The target is an alpha-ribazole phosphatase from Streptomyces, possibly just one domain of it. Its site combines helices and loops, with both hydrophobic and charged side chains.

Target sequence: MTVRLTLVCAPAPAQRPVRFGVDAPLDERALRQTRALAGALPVNATLYAAPSRRCGQTAAALGWEAVVEEAALRDIDMGNWRGRTLAAVAAEDEAGLGIWMKDPDAAPHGGESVAQLYRRVASWLGALPPDAGQVLAVVEQAVARAAVVRALDAPLPSFWRVDVPPLSSVQLSGRAGRWNLRMGTVLAGRLRGHDGEGSASGGGQYL

The binder is a nanobody, numbered sequentially along its chain.

Starting binder: DVQLQASGGGSVQAGGSLRLSCVASQNIYGIGLIGWYRQVPGSQRERVALIFNYYSDEAGSVEGRFTISRDNAKNSIYLQMNNLKPEDSAVYYCRASSDSSYWGQGTQVTVSS

In silico complex, binder last:
């Protein structure tokens, strides 16, 4: 029995400067980009979303119905940094910013450490039914990072070395308590829904 | 030890643009907080922009004309400076802060009227 999990990373918030832990609504550009992706995702899947407004809007823009809001997939808790700009935190707790990137057990903001987030996400992955089949979840970047680290059984500092762009996906397969990361999209497919190349030639010439 | 190489300075007329680059000798994922600062002779260094993971902040004194960004694949931090004014003329420095503070060599920006 196999679980096929696709994590869809919500779009970045539009507001500047970006504040720690703030759940700002998506702008119309982000919603349009999200709607354009709906047809590329598996069908007949169990659908989850993290409880944030951004993830809810992302799921709705994908056209998802019957979505399970999943507290275990919520974004990392940034504690007393929440709502503050980087400049404000740097002025008051520059040492905390340094420790945050170095020590996975640190929570200088009083919220969740990277290790606490990892354990929560790892527990959710382990609790998925072995016969769940296709599972889709909309999450923020930190949850996707944690899921990759768990799937690879990587050292926890690897969390900071995993980039998950907005509206990208992470594909995992689970069997018998083991997780594999599926890398890459097959490049032989279409881009932007083209209806042919302008220089075809019947024939390929070319070129 | 982190070594930083700043480049991209030069001369430009008011209203012009420049992009500064700061390349780190080590993987920037582990560096933490990185910033751009500027200094005119006789003054303290002024913070211009900060970046930390996905978070960024540009100083109010640059009035939204500058944007800090990162490219992890190139191990680089950028400062895009638009609509430059003569008062932006300074030596620009990048700084990395983790458990110690490391400064790059400066790059001169000169904006003429």
């Amino acid at each position: 029995m196999t679980v096929r999990l696709t994590l869809v990373c919500a779009p970045a918030p539009a507001q500047r400067p970006v504040r720690f832990g703030v759940d700002a609504p998506l702008d119309e550009r982000a919603l349009r980009q999200t709607r354009a992706l709906a047809g590329a995702l598996p069908v007949n899947a169990t659908l989850y979303a993290a409880p944030s407004r951004r993830c809810g809007q992302t799921a709705a823009a994908l056209g998802w119905e019957a979505v399970v809001e999943e507290a275990a997939l919520r974004d990392i808790d940034m504690g007393n940094w929440r709502g503050r700009t980087l400049a404000a935190v740097a002025a008051e707790d520059e040492a905390g910013l340094g420790i945050w990137m170095k020590d996975p057990d640190a929570a200088p903001h009083g919220g969740e450490s990277v290790a606490q987030l990892y354990r929560r996400v790892a527990s959710w992955l382990g609790a998925l039914p072995p016969d769940a089949g296709q599972v889709l979840a909309v999450v923020e970047q930190a949850v996707a990072r944690a899921a990759v680290v768990r799937a690879l059984d990587a050292p926890l500092p690897s969390f900071w070395r995993v980039d998950v762009p907005p509206l990208s996906s992470v594909q995992l397969s689970g069997r018998a308590g083991r997780w594999n990361l599926r890398m890459g999209t097959v490049l032989a497919g279409r881009l932007r829904g083209h209806d042919g190349e302008g220089s075809a030639s019947g024939g390929g010439q070319y070129l | 030890d982190v070594q930083l190489q700043a480049s991209g300075g030069g001369s430009v007329q008011a209203g012009g643009s420049l992009r500064l680059s700061c390349v780190a000798s080590q993987n920037i994922y582990g560096i933490g907080l990185i910033g751009w600062y500027r200094q005119v002779p006789g003054s303290q260094r002024e913070r211009v922009a900060l970046i930390f993971n996905y978070y960024s902040d540009e100083a109010g004194s640059v009035e939204g004309r500058f944007t800090i960004s990162r490219d992890n694949a190139k191990n680089s931090i950028y400062l895009q400076m638009n609509n430059l004014k003569p008062e932006d003329s300074a030596v620009y420095y990048c700084r990395a802060s983790s458990d110690s503070s490391y400064w790059g060599q400066g790059t001169q920006v000169t904006v003429s009227s």

All structures and effects here come from computation, not experiment. Each mutant is made from, and compared with, the best design so far.

## Mutant 1

Q: Should I prioritize L33F+S56L?

A: No, predicted binding falls sharply, and no reliable pose emerges. The binder's Leu33 in CDR1 rests against the target's Leu86, Glu94 and Leu97, while Ser56 in CDR2 only grazes the surface. Either larger replacement may crowd the interface.

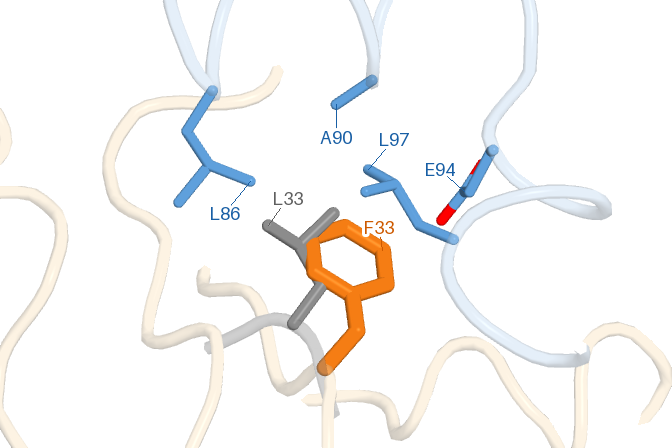
L33F near the target's Leu86, Glu94 and Leu97, with the old side chain gray, the new one orange and target residues blue. Throughout, dashed lines are the polar contacts of just the one model drawn; the text goes by what most predictions agree on, which may be fewer bonds.

## Mutant 2

Q: Any binding penalty from F52L+Y54F?

A: None is predicted, and no bonus either. In CDR2, Leu52 keeps the target's Leu86, Leu97 and Met101 but loses Phe20 and Trp100. Phe54 retains tyrosine's contacts with the target's Gln141 and Arg145 and adds Leu207, so the hydroxyl seems dispensable. Neither mutation is kept.

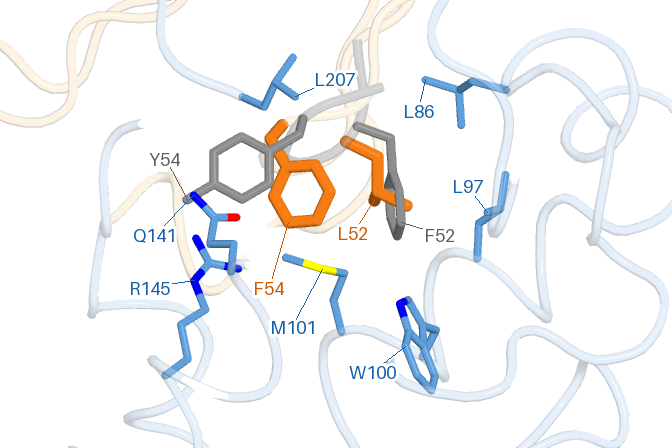
F52L+Y54F with the target's Leu97, Met101, Gln141 and Arg145.

## Mutant 3

Q: Does D57R+D99S make the binder less sticky?

A: Yes, far less in the prediction, with no dependable pose. The binder's Asp57 in CDR2 hydrogen-bonds to the target's Thr85 and Ala87 backbone, and Asp99 in CDR3 forms a salt bridge with the target's Lys102. Losing either carboxylate could matter.

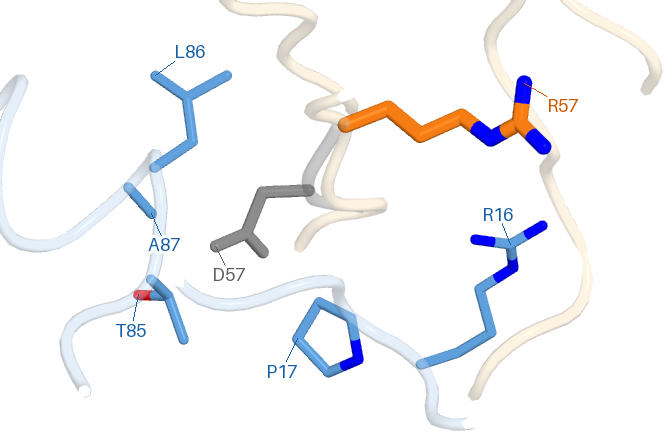
D57R laid onto the earlier pose, near the target's Thr85 and Ala87.

## Mutant 4

Q: Does Y29P+L50G push affinity up or down?

A: Far down, the model suggests, and the binder's placement is uncertain. Its Tyr29 in CDR1 lies against the target's Arg161, and Leu50 in CDR2 against Leu86 and Ala87. Both replacements remove packing surface and may disturb the backbone.

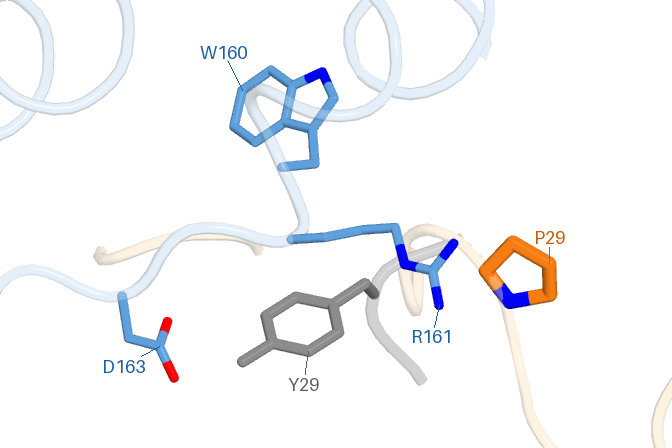
Y29P laid onto the earlier pose, near the target's Arg161.

## Mutant 5

Q: Would the binder bind better or worse after L50K+F52V?

A: Much worse, by prediction, again without a trustworthy pose. Lysine would bring charge to the target's nonpolar Leu86 and Ala87, while valine may be too short for the hydrophobic patch that the binder's Phe52 covers.

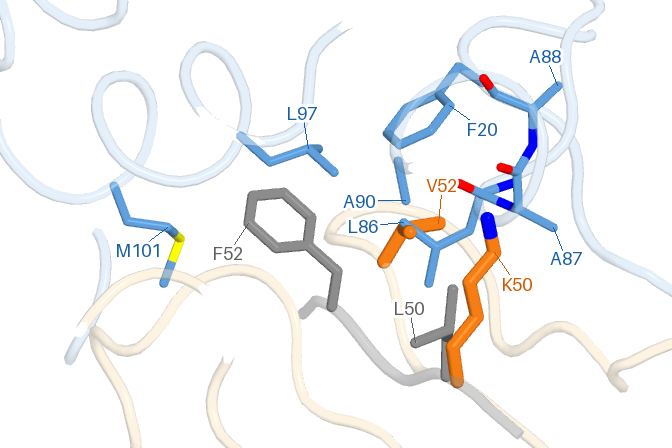
L50K+F52V laid onto the earlier pose, near the target's Leu86, Leu97 and Met101.

## Mutant 6

Q: Is Y54S+Y55M worth prioritizing?

A: Yes, predicted binding rises, making this the best design so far. In CDR2, flexible Met55 preserves tyrosine's packing on the target's Val18, Arg19, Phe20 and Leu86. Ser54 leaves the target's Arg145 and just brushes Gln141. The binder's Asn53 gains the target's Met101, and Asp57 gains Leu86 but loses its Thr85 hydrogen bond. These contacts do not clearly explain the improvement.

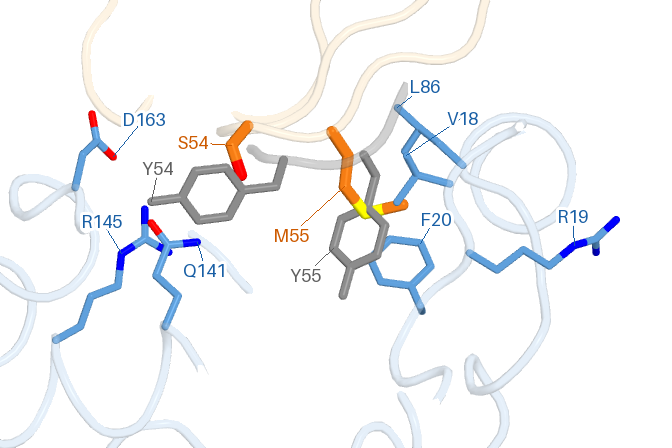
Y54S+Y55M with the target's Val18, Phe20, Gln141 and Arg145.

## Mutant 7

Q: Does L50V+D99Q carry a binding penalty?

A: Yes, a large predicted one. The shorter Val50 keeps the target's Leu86 but loses Ala87, and neutral Gln99 gives up the salt bridge to the target's Lys102. Either loss could be responsible.

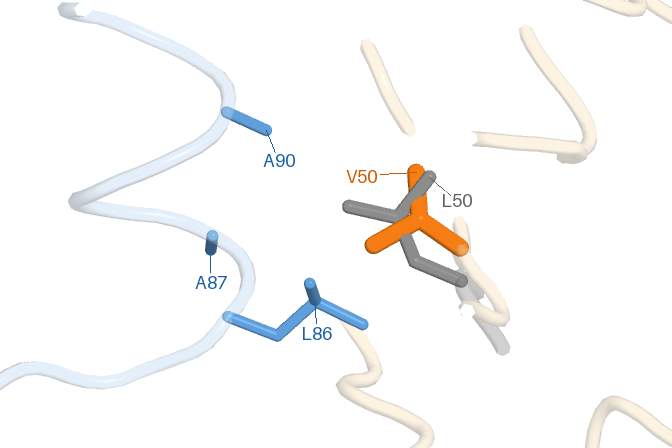
L50V with the target's Leu86, Ala87 and Ala90.

## Mutant 8

Q: With L50F+D57A, is the binder less sticky?

A: Yes, much less, as modelled. Phe50 reaches further, to the target's Ala90, but Ala57 cannot make aspartate's hydrogen bond to the Ala87 backbone. The binder's Leu33 also loses the target's Leu86 and Leu97. New contacts, including a salt bridge from the binder's Arg47 to the target's Glu94, apparently cannot compensate.

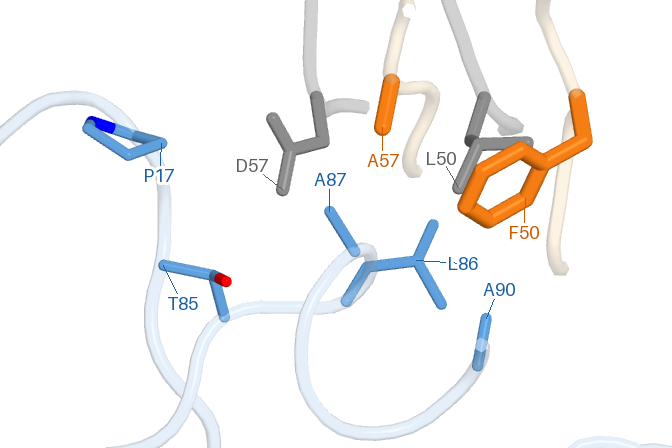
L50F+D57A with the target's Leu86, Ala87 and Ala90.

## Mutant 9

Q: Which way does I51G+M55L move affinity?

A: Steeply down in the prediction, with no convincing pose. The binder's Ile51 hardly meets the target's Leu86, so glycine may act by loosening CDR2. Alternatively, branched leucine may fit the target's Val18 to Phe20 loop less well than methionine.

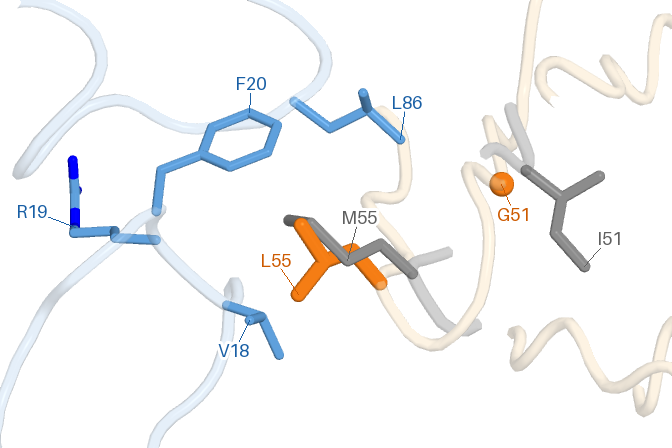
I51G+M55L with the target's Val18, Arg19, Phe20 and Leu86.

## Mutant 10

Q: Is binding better or worse after I51P+D57L?

A: Worse, the model indicates. Pro51 makes no lasting contact, and Leu57 packs on the target's Leu86 and Ala87 without aspartate's backbone hydrogen bond. The binder shifts, and its Leu33 and Leu50 both leave the target's Leu86. The lost bond or a reshaped CDR2 may be the cause.

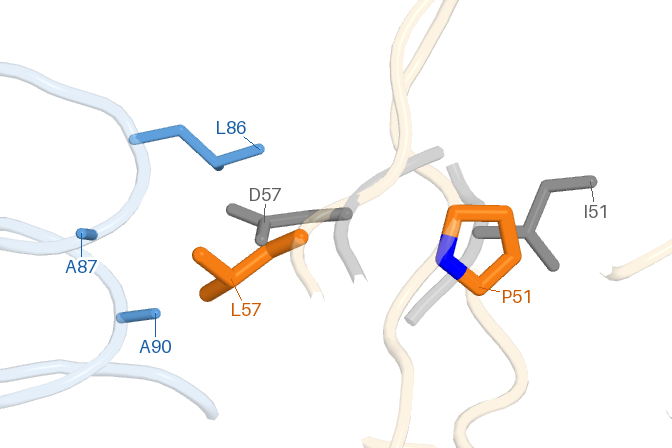
I51P+D57L near the target's Leu86 and Ala87, with the old binder laid onto the new pose.

## Mutant 11

Q: Should I31F+N53D be a priority?

A: Yes, computed binding improves, and this becomes the best design so far. Phe31 in CDR1, like isoleucine, only skims the target's Met101. In CDR2, Asp53 keeps asparagine's packing on the target's Trp160, drops Met101 and forms a salt bridge with Arg145. That charge pairing is a plausible reason, though neither mutation is tested alone.

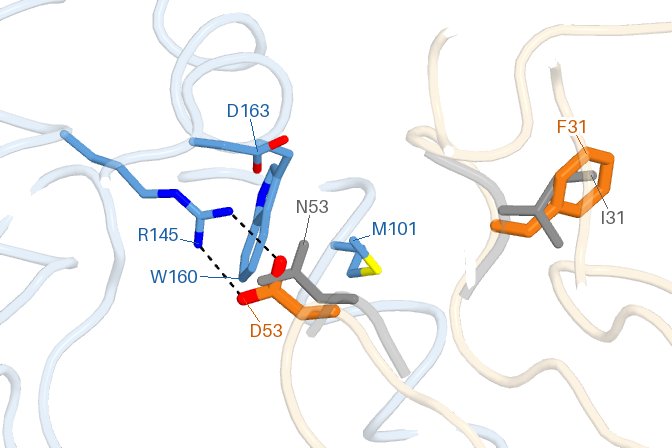
I31F+N53D with the target's Met101, Arg145 and Trp160.

## Mutant 12

Q: Any cost to binding from M55R+S98G?

A: None is expected, nor any gain, and neither mutation is kept. Of methionine's target partners, Arg55 retains only Phe20. Gly98 in CDR3 loses serine's faint touch on the target's Lys102. The lost packing seems to matter surprisingly little.

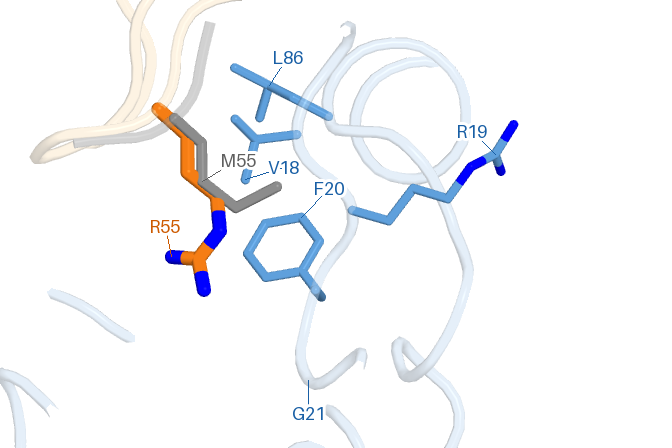
M55R with the target's Val18, Arg19, Phe20 and Leu86.

## Mutant 13

Q: Does G32A+S54T leave the binder less sticky?

A: No, it is predicted to be stickier and becomes the best design so far. In CDR1, Ala32 packs a methyl group against the target's Met101, which glycine scarcely reaches. Thr54 turns serine's light contact with the target's Gln141 into a hydrogen bond, and the binder's Phe52 gains the target's Trp160. Both small additions may tighten the fit.

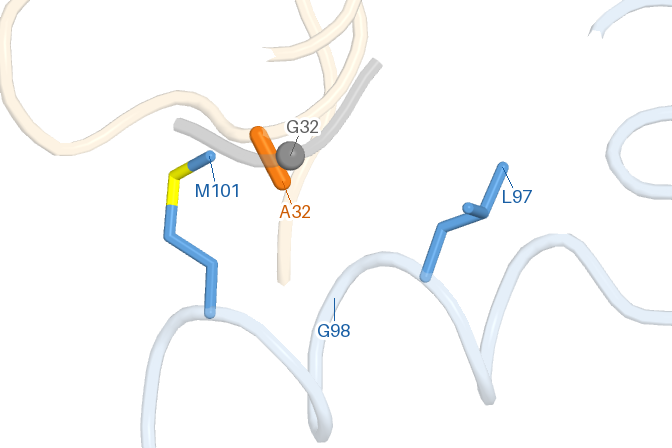
G32A with the target's Leu97, Gly98 and Met101.

## Mutant 14

Q: Does F52V+S56A send affinity up or down?

A: Down, in the model. Val52 keeps the target's Leu86 and Leu97 but loses Trp100, Met101 and Trp160, while Ala56 stays peripheral like serine. The pose moves. Since leucine is tolerated at 52 in mutant 2, valine is probably too short.

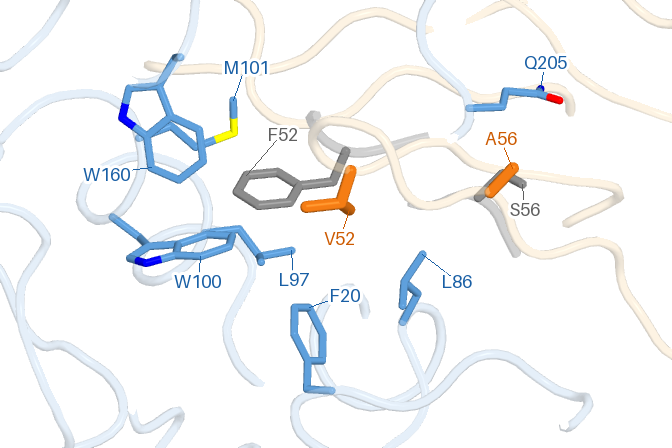
F52V+S56A with the target's Leu97, Trp100, Met101 and Trp160.

## Mutant 15

Q: Would L33V+L50F bind better or worse?

A: Far worse, by prediction. Val33 loses the target's Leu86, while Phe50 adds Ala90. Hydrogen bonds also vanish from the binder's Asp57 to the target's Leu86 backbone and from Ser97 to Glu94. This area seems sensitive to side-chain size.

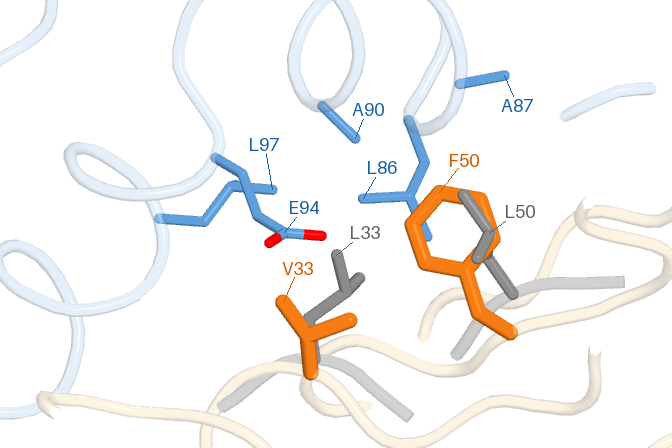
L33V+L50F with the target's Leu86, Ala90 and Leu97.

## Mutant 16

Q: Should I put A32F+T54I first?

A: There is no particular reason to, as predicted binding is about the same. Phe32 extends from the target's Met101 to Glu94, Leu97 and Gly98. Ile54 trades the hydrogen bond to the target's Gln141 for packing there and on Tyr206. The binder's Leu33 and Phe52 lose the target's Leu86 and Trp160, respectively, perhaps cancelling any gain. Neither mutation is kept.

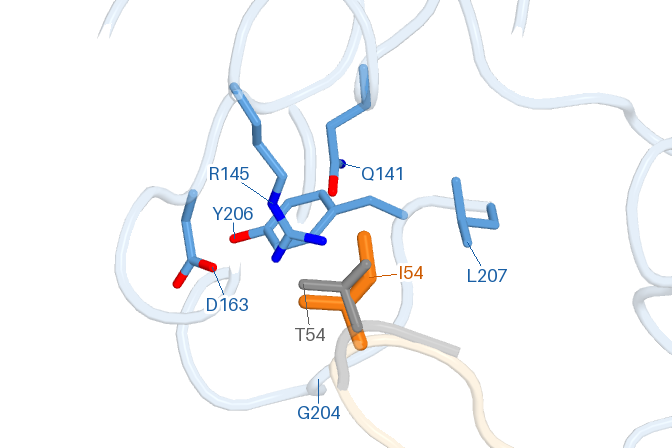
T54I with the target's Gln141, Arg145 and Tyr206.

## Mutant 17

Q: Is there a binding penalty from Y29D+S97D?

A: Yes, one is predicted. Despite its complementary charge, Asp29 barely reaches the target's Arg161, where tyrosine packs. In CDR3, Asp97 replaces serine's hydrogen bond to the target's Glu94 with a nearby negative charge, which probably repels it.

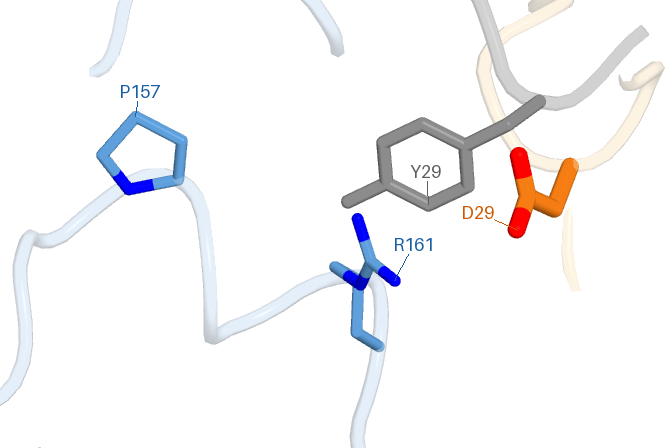
Y29D with the target's Pro157 and Arg161.

## What the target wants

The best design overall is mutant 13, carrying I31F+G32A+N53D+Y54T+Y55M. It is predicted to bind far better than the start, with a confidently modelled interface.

Final binder: DVQLQASGGGSVQAGGSLRLSCVASQNIYGFALIGWYRQVPGSQRERVALIFDTMSDEAGSVEGRFTISRDNAKNSIYLQMNNLKPEDSAVYYCRASSDSSYWGQGTQVTVSS

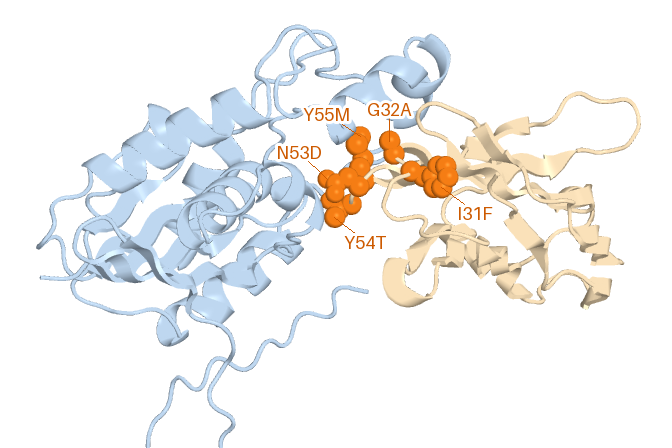
The final complex, with the target pale blue, the binder pale orange and side chains that differ from the start as orange spheres.

Because mutations come in pairs, individual preferences remain inferences. The predictions favor a hydrophobic center, with the binder's Leu33 and Leu50 around the target's Leu86, and phenylalanine, or possibly leucine, at 52 against Leu97 and Met101. The binder's Ala32 and Met55 add packing, although 32, 54 and 55 tolerate quite different side chains.

Around that center, they favor matched polar pairs, naming the binder first: Asp53 with Arg145, Thr54 with Gln141, Asp57 with the Leu86 and Ala87 backbone, Arg95 and Ser97 with Glu94, and Asp99 with Lys102. The binder's Tyr29 supplies a ring against the target's Arg161.

They disfavor mutants that replace the binder's Leu33, Leu50, Tyr29, Asp57 or Asp99, shrink 52 to valine, put glycine or proline at 51, or place a negative charge at 97 beside the target's Glu94.